The target was bacterial Stage V sporulation protein S.

Target sequence: MNVLKIASTSEASAAAGAVANTFREVGMAELQAIGPKAVNQAVKSIAIARGYLASSGVDLFFTPAFVDVELNEETRTGIRFTVRSRTPALVLRPRHKGGEPPPPRETHAAQAEEWKDI

Starting minibinder sequence: MEKEPEKEMLKILAEALADVAEDGEIDNPGYVSGLLEQLREIKEYFIETYGNEEEYVEVFDEAEKTLIERIEELEQ

Co-folded model of the target and the binder:
């Protein structure tokens, strides 16, 4: 399962695109953030992604959980966001016929960025 | 030390929801409406699970007020 690691320096709109694309492909997404600034970016990304998908009838929400992450030989506590839709994604197909191809994946730091700002 | 880590996580999330709502990039009332729904669910879950603990409920209420005011600002 591919967890989107969100850093304080992550661009929220790019992360939101990744969330929306993952949701369209898999029916859910997971994000992970350590520290208050990264948590803010994760929440912002989910909010923007919800807006991207609203015209498709998708109503994203998240369920948070603590996770332990080792960073610089210390265990740090992070938050994992499990993002789902209140409405079944399989019932709410995109309005575009034949399915719109996903945007090209960018090899951007938003997903694989190390947590450097803590 | 016997405080549940979940209580602190929910408080951090409520504060993040309010902070994000005031961000200039969040300029669509639909985006903020989603944040408000999430906050209300957090508050409901908290009270149902842990009771009406004033320290936390005040944080949730302040966040809710911030979100509502932002929605009103964007819808004017």
């Amino acid at each position: 399962m591919n967890v989107l690691k969100i850093a304080s320096t992550s661009e929220a709109s790019a992360a939101a695109g990744a969330v929306a694309n993952t949701f369209r492909e898999v029916g859910m997404a997971e994000l992970q953030a350590i520290g208050p600034k990264a948590v803010n970016q994760a929440v912002k990304s989910i909010a923007i992604a919800r807006g991207y998908l609203a015209s498709s009838g998708v109503d994203l929400f998240f369920t948070p959980a603590f996770v332990d992450v080792e960073l610089n030989e210390e265990t740090r506590t992070g938050i994992r966001f499990t993002v789902r839709s209140r409405t079944p994604a399989l019932v709410l197909r995109p309005r575009h016929k034949g399915g719109e191809p996903p945007p090209p994946r960018e090899t951007h730091a938003a997903q694989a960025e190390e947590w450097k700002d803590i | 030390m016997e405080k549940e880590p979940e209580k602190e996580m929910l408080k951090i999330l409520a504060e993040a929801l309010a902070d994000v709502a005031e961000d200039g990039e969040i300029d669509n009332p639909g985006y903020v409406s989603g944040l408000l729904e999430q906050l209300r669910e957090i508050k409901e879950y908290f009270i149902e699970t842990y009771g009406n603990e004033e320290e936390y409920v005040e944080v949730f209420d302040e966040a809710e007020k911030t979100l509502i005011e932002r929605i009103e600002e964007l819808e004017q």

All structures and binding effects here were computed rather than measured, and the predictions may be mistaken.

The first mutant carried Y45R, in helix 2 of the binder, which was predicted to be favorable for binding. Y45 had made no steady contact with the target, whereas the arginine just reached target P64. A long, flexible polar side chain may suit this edge of the interface better than a ring, though so light a contact explained little. This mutant became the best design so far.

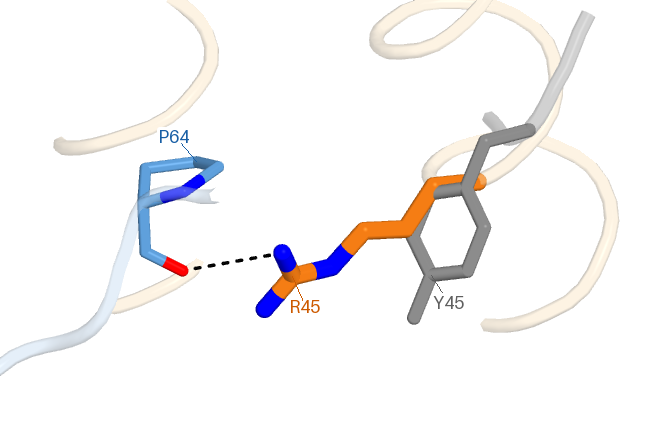
Y45R near target P64, with the old side chain in gray, the new one in orange and the target in blue. The close-ups each come from a single predicted structure, whose polar contacts are dashed; some don't hold up in repeat predictions, and the text doesn't count them.

Carrying P5I and L13I in helix 1 along with the reversion R45Y, the binder was expected to attach about as firmly as the best design so far. The pose shifted, and position 5 moved from target F66 to T77. I13 kept target P64 and F81, lost I79 and picked up V43 and F62, while Y45 grazed target F66. Binder M9 left target P64 and A65, but binder L10 found target F66. Gains and losses in packing may have cancelled, and the substitutions were not kept.

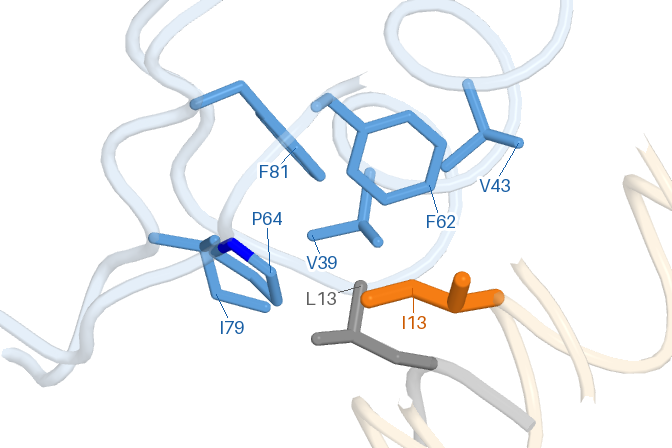
L13I among target V39, V43, F62, P64, I79 and F81.

As for E25K in the first loop with G34P and E41R in helix 2, the binder ended up binding far worse in the prediction. It could not be placed reliably on the target, so only the old contacts offered clues. E25 and E41 had formed salt bridges with target K44 and R86, respectively, and both charge reversals could have turned attraction into repulsion. Proline could also have distorted the helix beside target R50. All three were dropped.

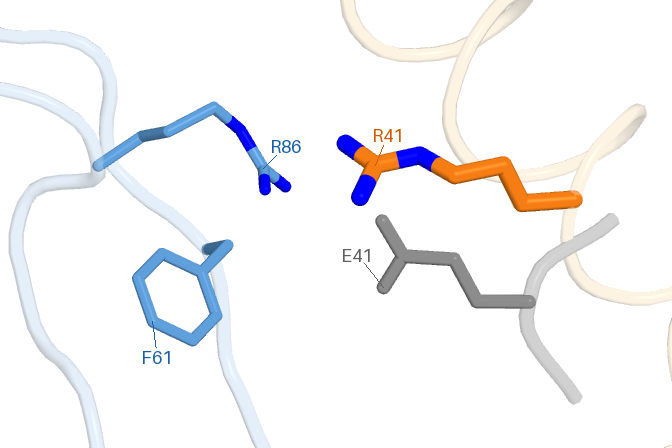
E41R with target F61 and R86.

The pairing of E6M in helix 1 with Q38Y in helix 2 was computed to be strongly unfavorable for binding. No trustworthy pose emerged. E6 had lacked a steady partner, but Q38 had rested against target F62 and hydrogen-bonded to its backbone. A bulky tyrosine probably could not reproduce that arrangement, although its effect was not separated from that of E6M. Neither was retained.

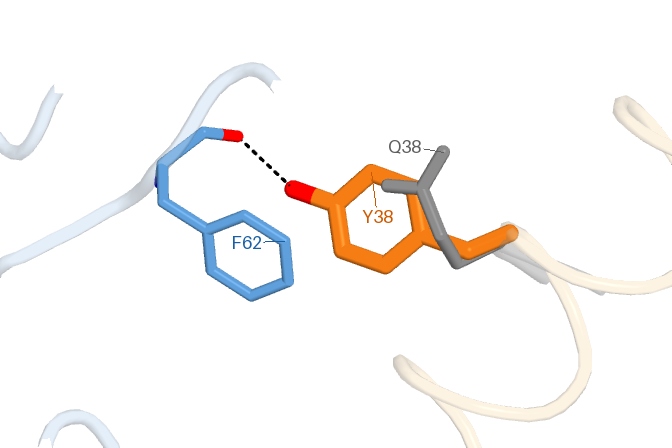
Q38Y beside target F62, with the old binder laid onto the new pose.

With G34A and Q38M, both in helix 2, the binder was predicted to attach much less firmly. Its position on the target was again uncertain. G34 had only brushed target R50, and alanine generally suits a helix. Methionine is close to glutamine in size but has no amide to offer the backbone of target F62, making that lost hydrogen bond a plausible, unproven cause. The pair was discarded.

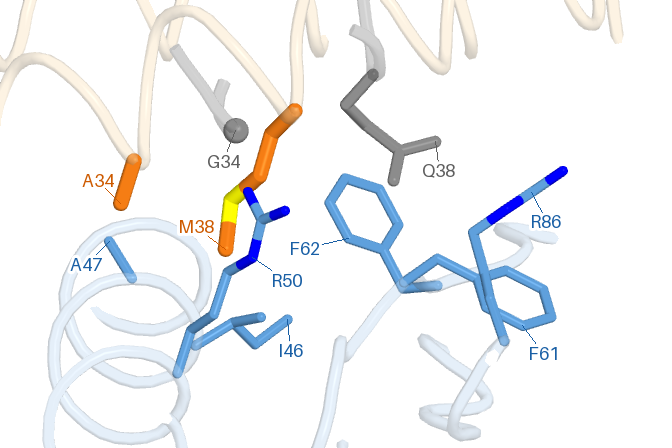
Q38M and G34A with target I46, A47, R50, F61, F62 and R86.

As for V20S in helix 1 and Y31T in helix 2, modelled binding ended up about as good as before. V20 had lain against target N40, V43 and K44, of which the smaller serine kept only K44. Position 31 moved from target G51 to A47. Binder D19 gained a hydrogen bond to target N40, perhaps offsetting the loss of the salt bridge between binder E25 and target K44. The best design so far was unchanged.

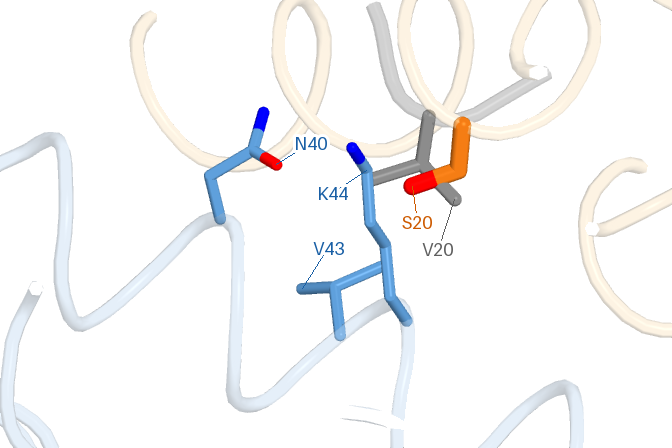
V20S next to target N40, V43 and K44.

Together, Q38V and E41R in helix 2 were predicted to be highly unfavorable for binding. The complex had no dependable arrangement. A short, branched valine could not supply the side-chain hydrogen bond to target F62, and arginine put a positive charge where E41 had paired with target R86. Either could have disrupted this face of the helix, and both were left behind.

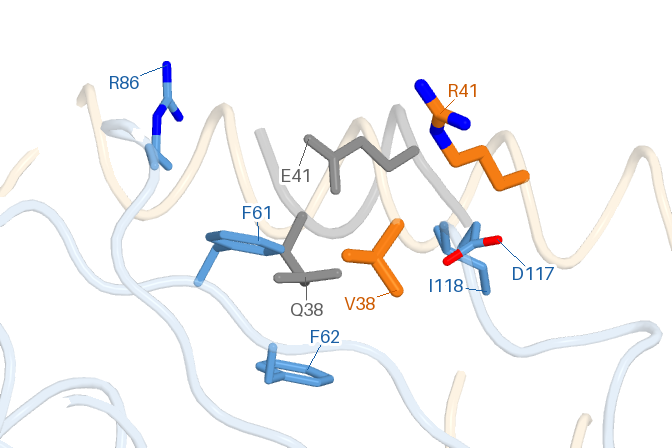
Q38V and E41R with target F61, F62, R86, D117 and I118.

Carrying S33R and R45Y in helix 2, the binder was expected to hold the target far less firmly. Position 33 had no steady contact before or after, and position 45 lost only its faint touch on target P64. The contacts did not explain so large a drop, especially as R45Y had already appeared in a neutral mutant. S33 and R45 stayed.

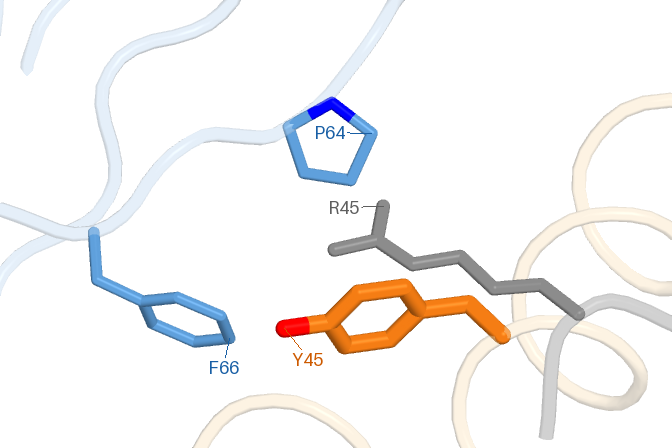
R45Y near target P64 and F66.

With L13Y in helix 1, E25Y in the loop and L35I in helix 2, predicted binding ended up much worse. No reliable pose was found. L13 had sat in a hydrophobic patch formed by target P64, I79 and F81, where tyrosine may have been too large or too polar. E25Y removed the charge that paired with target K44, and L35I changed the branching of a side chain lightly touching target V43 and A47. The causes could not be separated, and none of the three was kept.

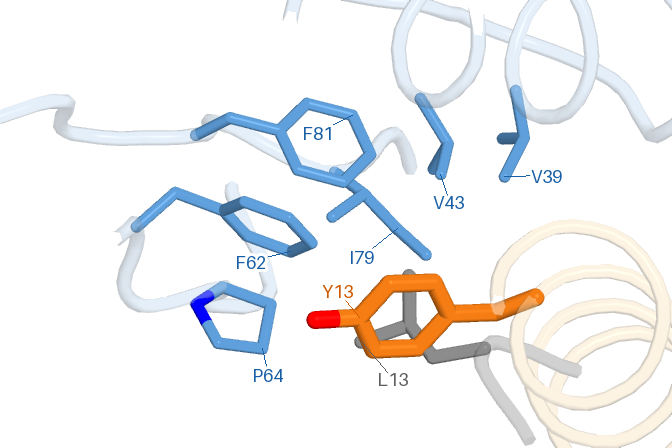
L13Y among target V39, V43, F62, P64, I79 and F81.

The combination of E6T in helix 1 and E41Y in helix 2 was computed to be neutral for binding. Position 6 still had no steady partner. Y41 gave up the salt bridge to target R86 and leaned on target T63. Meanwhile, binder K3 gained packing and a backbone hydrogen bond with target F66, plus a salt bridge to target D68. The E41 bridge thus seemed replaceable, at least when other contacts formed. The mutant was not carried forward.

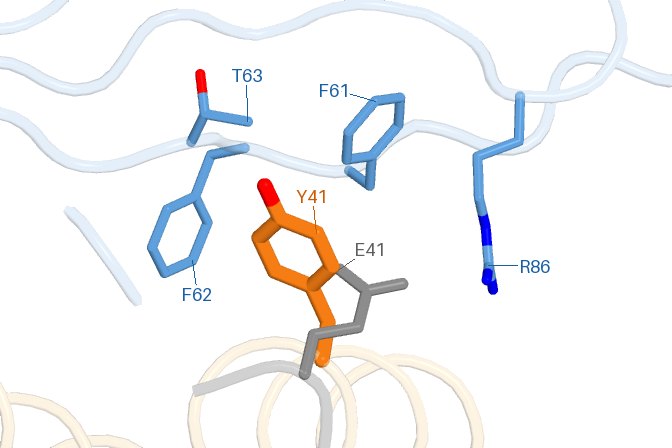
E41Y with target F61, F62, T63 and R86.

Bearing Y31T and E37R in helix 2, the binder was predicted to attach more firmly. T31 again traded target G51 for A47. E37 had paired with target R86 but sat near the negative charge of target D59. Arginine reversed this, bridging to D59 while lying against the like-charged R86. That exchange may have helped, since Y31T had earlier been part of a neutral mutant, but neither substitution was tested alone. Both entered the best design so far.

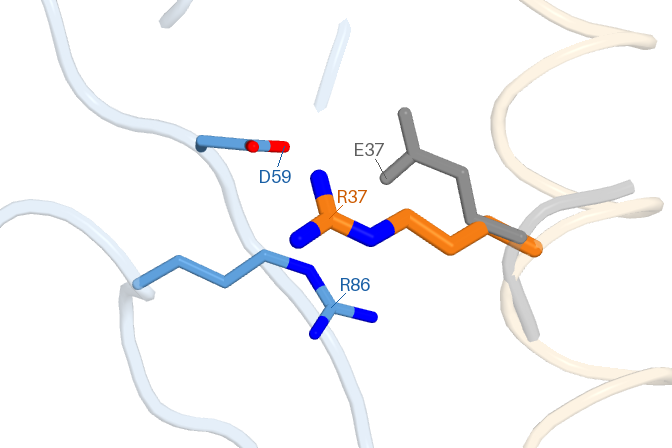
E37R with target D59 and R86.

As for G30D and G34A in helix 2, the binder ended up with better computed binding. A34 packed against target R50, which glycine had only skimmed, while D30 remained in light contact with the same arginine. Replacing two glycines may also have steadied the helix. In helix 1, binder E6 gained target F66 and binder I12 gained target P36, while binder M9 lost target P64 and A65. Both substitutions were kept, and this tolerance of alanine cast more suspicion on Q38M in the earlier pair.

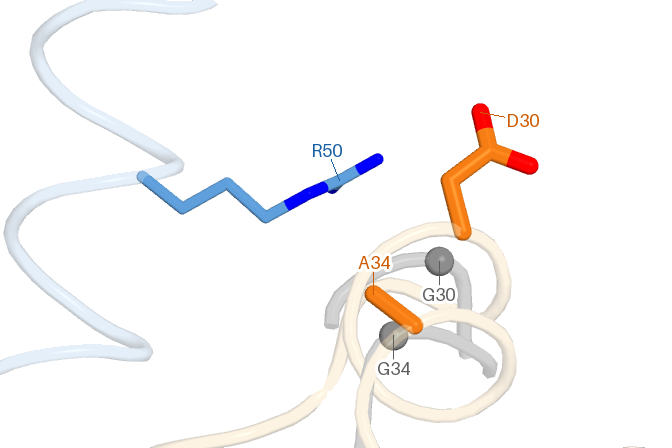
G34A and G30D beside target R50.

P5K in helix 1, with K43R and T49N in helix 2, was predicted to be favorable for binding. P5 had by then been resting on target T77. The lysine hydrogen-bonded to that threonine, lay against target F66 and formed a salt bridge with target D68, a setting suited to a hydrocarbon stem with a charged tip. Binder M9 regained target P64 and A65, though some packing elsewhere was lost. Positions 43 and 49 had no steady contacts, so K5 was the likeliest contributor without being isolated. All three were carried forward.

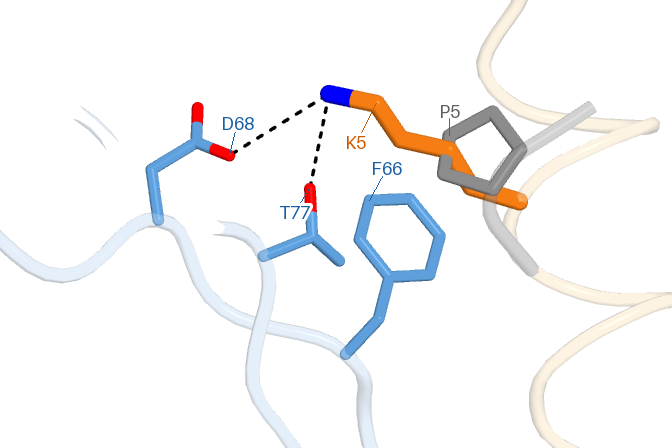
P5K with target F66, D68 and T77.

Carrying K3E near the start of helix 1, the binder was expected to attach with about equal firmness. Neither lysine nor glutamate made a lasting contact with the target, which probably explained why reversing the charge mattered so little. The best design so far kept K3.

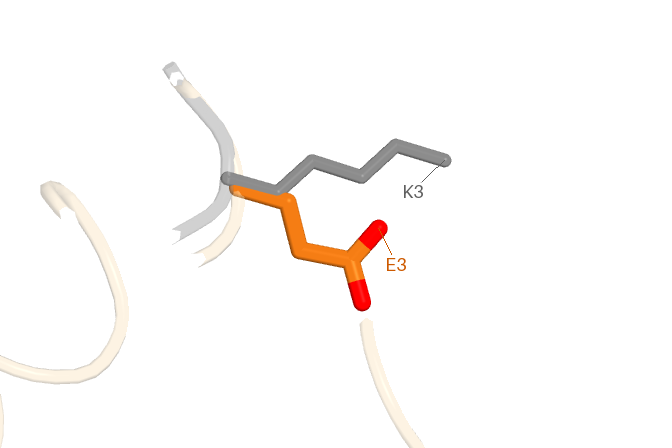
K3E, with no target residue close enough to be drawn.

With K5M in helix 1 and E25W in the loop, modelled binding ended up worse. M5 merely lay against target T77, giving up the hydrogen bond there, the packing on target F66 and the bridge to target D68. W25 spread over target S13, K44 and I48 but could not pair with the lysine's charge. Nonpolar contact apparently did not repay the lost polar interactions, and both substitutions were rejected.

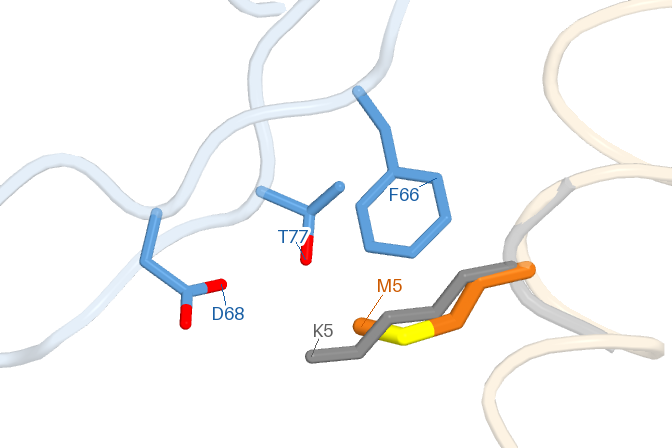
K5M with target F66, D68 and T77.

T66I, in helix 3 of the binder, was computed to be neutral for binding. Neither side chain engaged the target, so the added hydrophobicity presumably had nothing there to act on. Binder R37 stopped packing against target R86 at no evident cost. The substitution was not adopted.

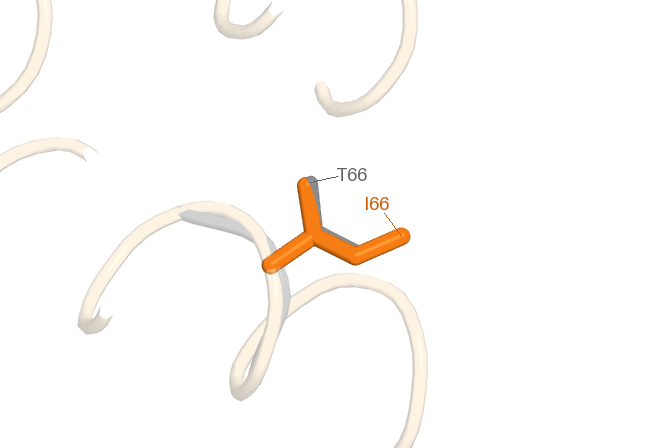
Binder T66I, with no target residue near enough to be shown.

With D19N in helix 1 and N28E in the loop, the binder was predicted to attach about as firmly as before. Position 19 grazed target N40 as either acid or amide, and position 28 had no steady partner in either form. Binder A16 gained contact with target V39, but charge at these marginal sites seemed to matter little. Neither substitution was kept.

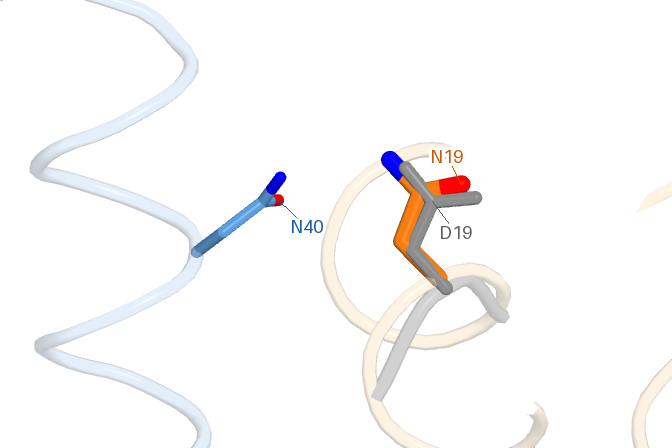
D19N beside target N40.

As for D30E, R37E and Q38A in helix 2, the binder ended up with far worse predicted binding. D30 had by this stage formed a salt bridge with target R50, which the longer glutamate hardly touched. A38 still met target F62 but lost the hydrogen bond to its backbone, and binder M9 and L17 also lost packing. E37 recovered a salt bridge to target R86, evidently without making up the difference. The result fitted the other Q38 mutants, although no single cause was isolated, and all three were dropped.

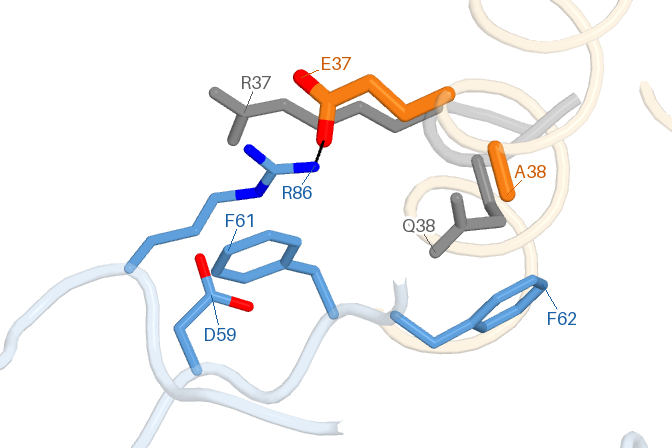
Q38A and R37E with target D59, F61, F62 and R86.

The best design overall carried P5K, G30D, Y31T, G34A, E37R, K43R, Y45R and T49N. It was predicted to bind far better than the starting design, and its interface was modelled with confidence.

Final sequence: MEKEKEKEMLKILAEALADVAEDGEIDNPDTVSALLRQLREIRERFIENYGNEEEYVEVFDEAEKTLIERIEELEQ

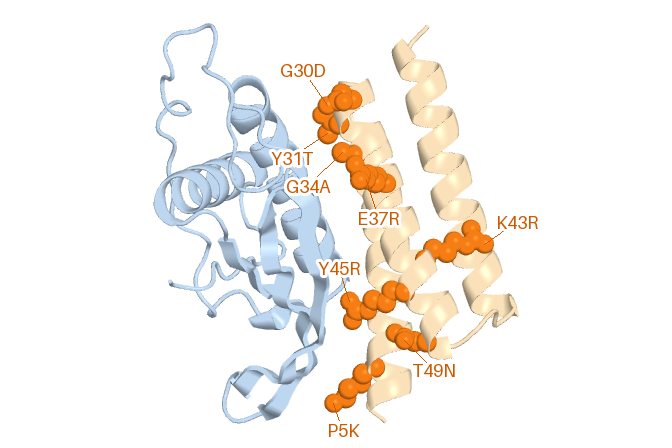
The whole final complex, with the target in pale blue, the binder in pale orange and the side chains that differ from the start as orange spheres.

The predictions favored a binder with a nonpolar helix 1 face, in which M9 and L13 covered the target patch of F62, P64, A65, F66, I79 and F81. Binder I12, A16, L17 and V20 extended this face along the target helix from V39 to K44. On helix 2 they favored Q38, whose amide reached the backbone of target F62. Every mutant that replaced it fared far worse, though each carried other substitutions too. A small A34 against target R50 and a long R45, which ultimately hydrogen-bonded to the backbone of target P64, completed that side.

Around this core, the predictions favored complementary charges: binder K5 for target D68, binder D23 and E25 for target K44, binder D30 for target R50, and binder E41 for target R86, although tyrosine was tolerated at position 41. Binder R37 arrived with an improvement, but its bridge to target D59 did not persist. The choices to avoid, all inferred from combined substitutions, were replacing Q38, putting positive charge at binder positions 25 or 41, placing proline at 34 or tyrosine at 13, and trading the salt bridges of K5 and E25 for nonpolar contact.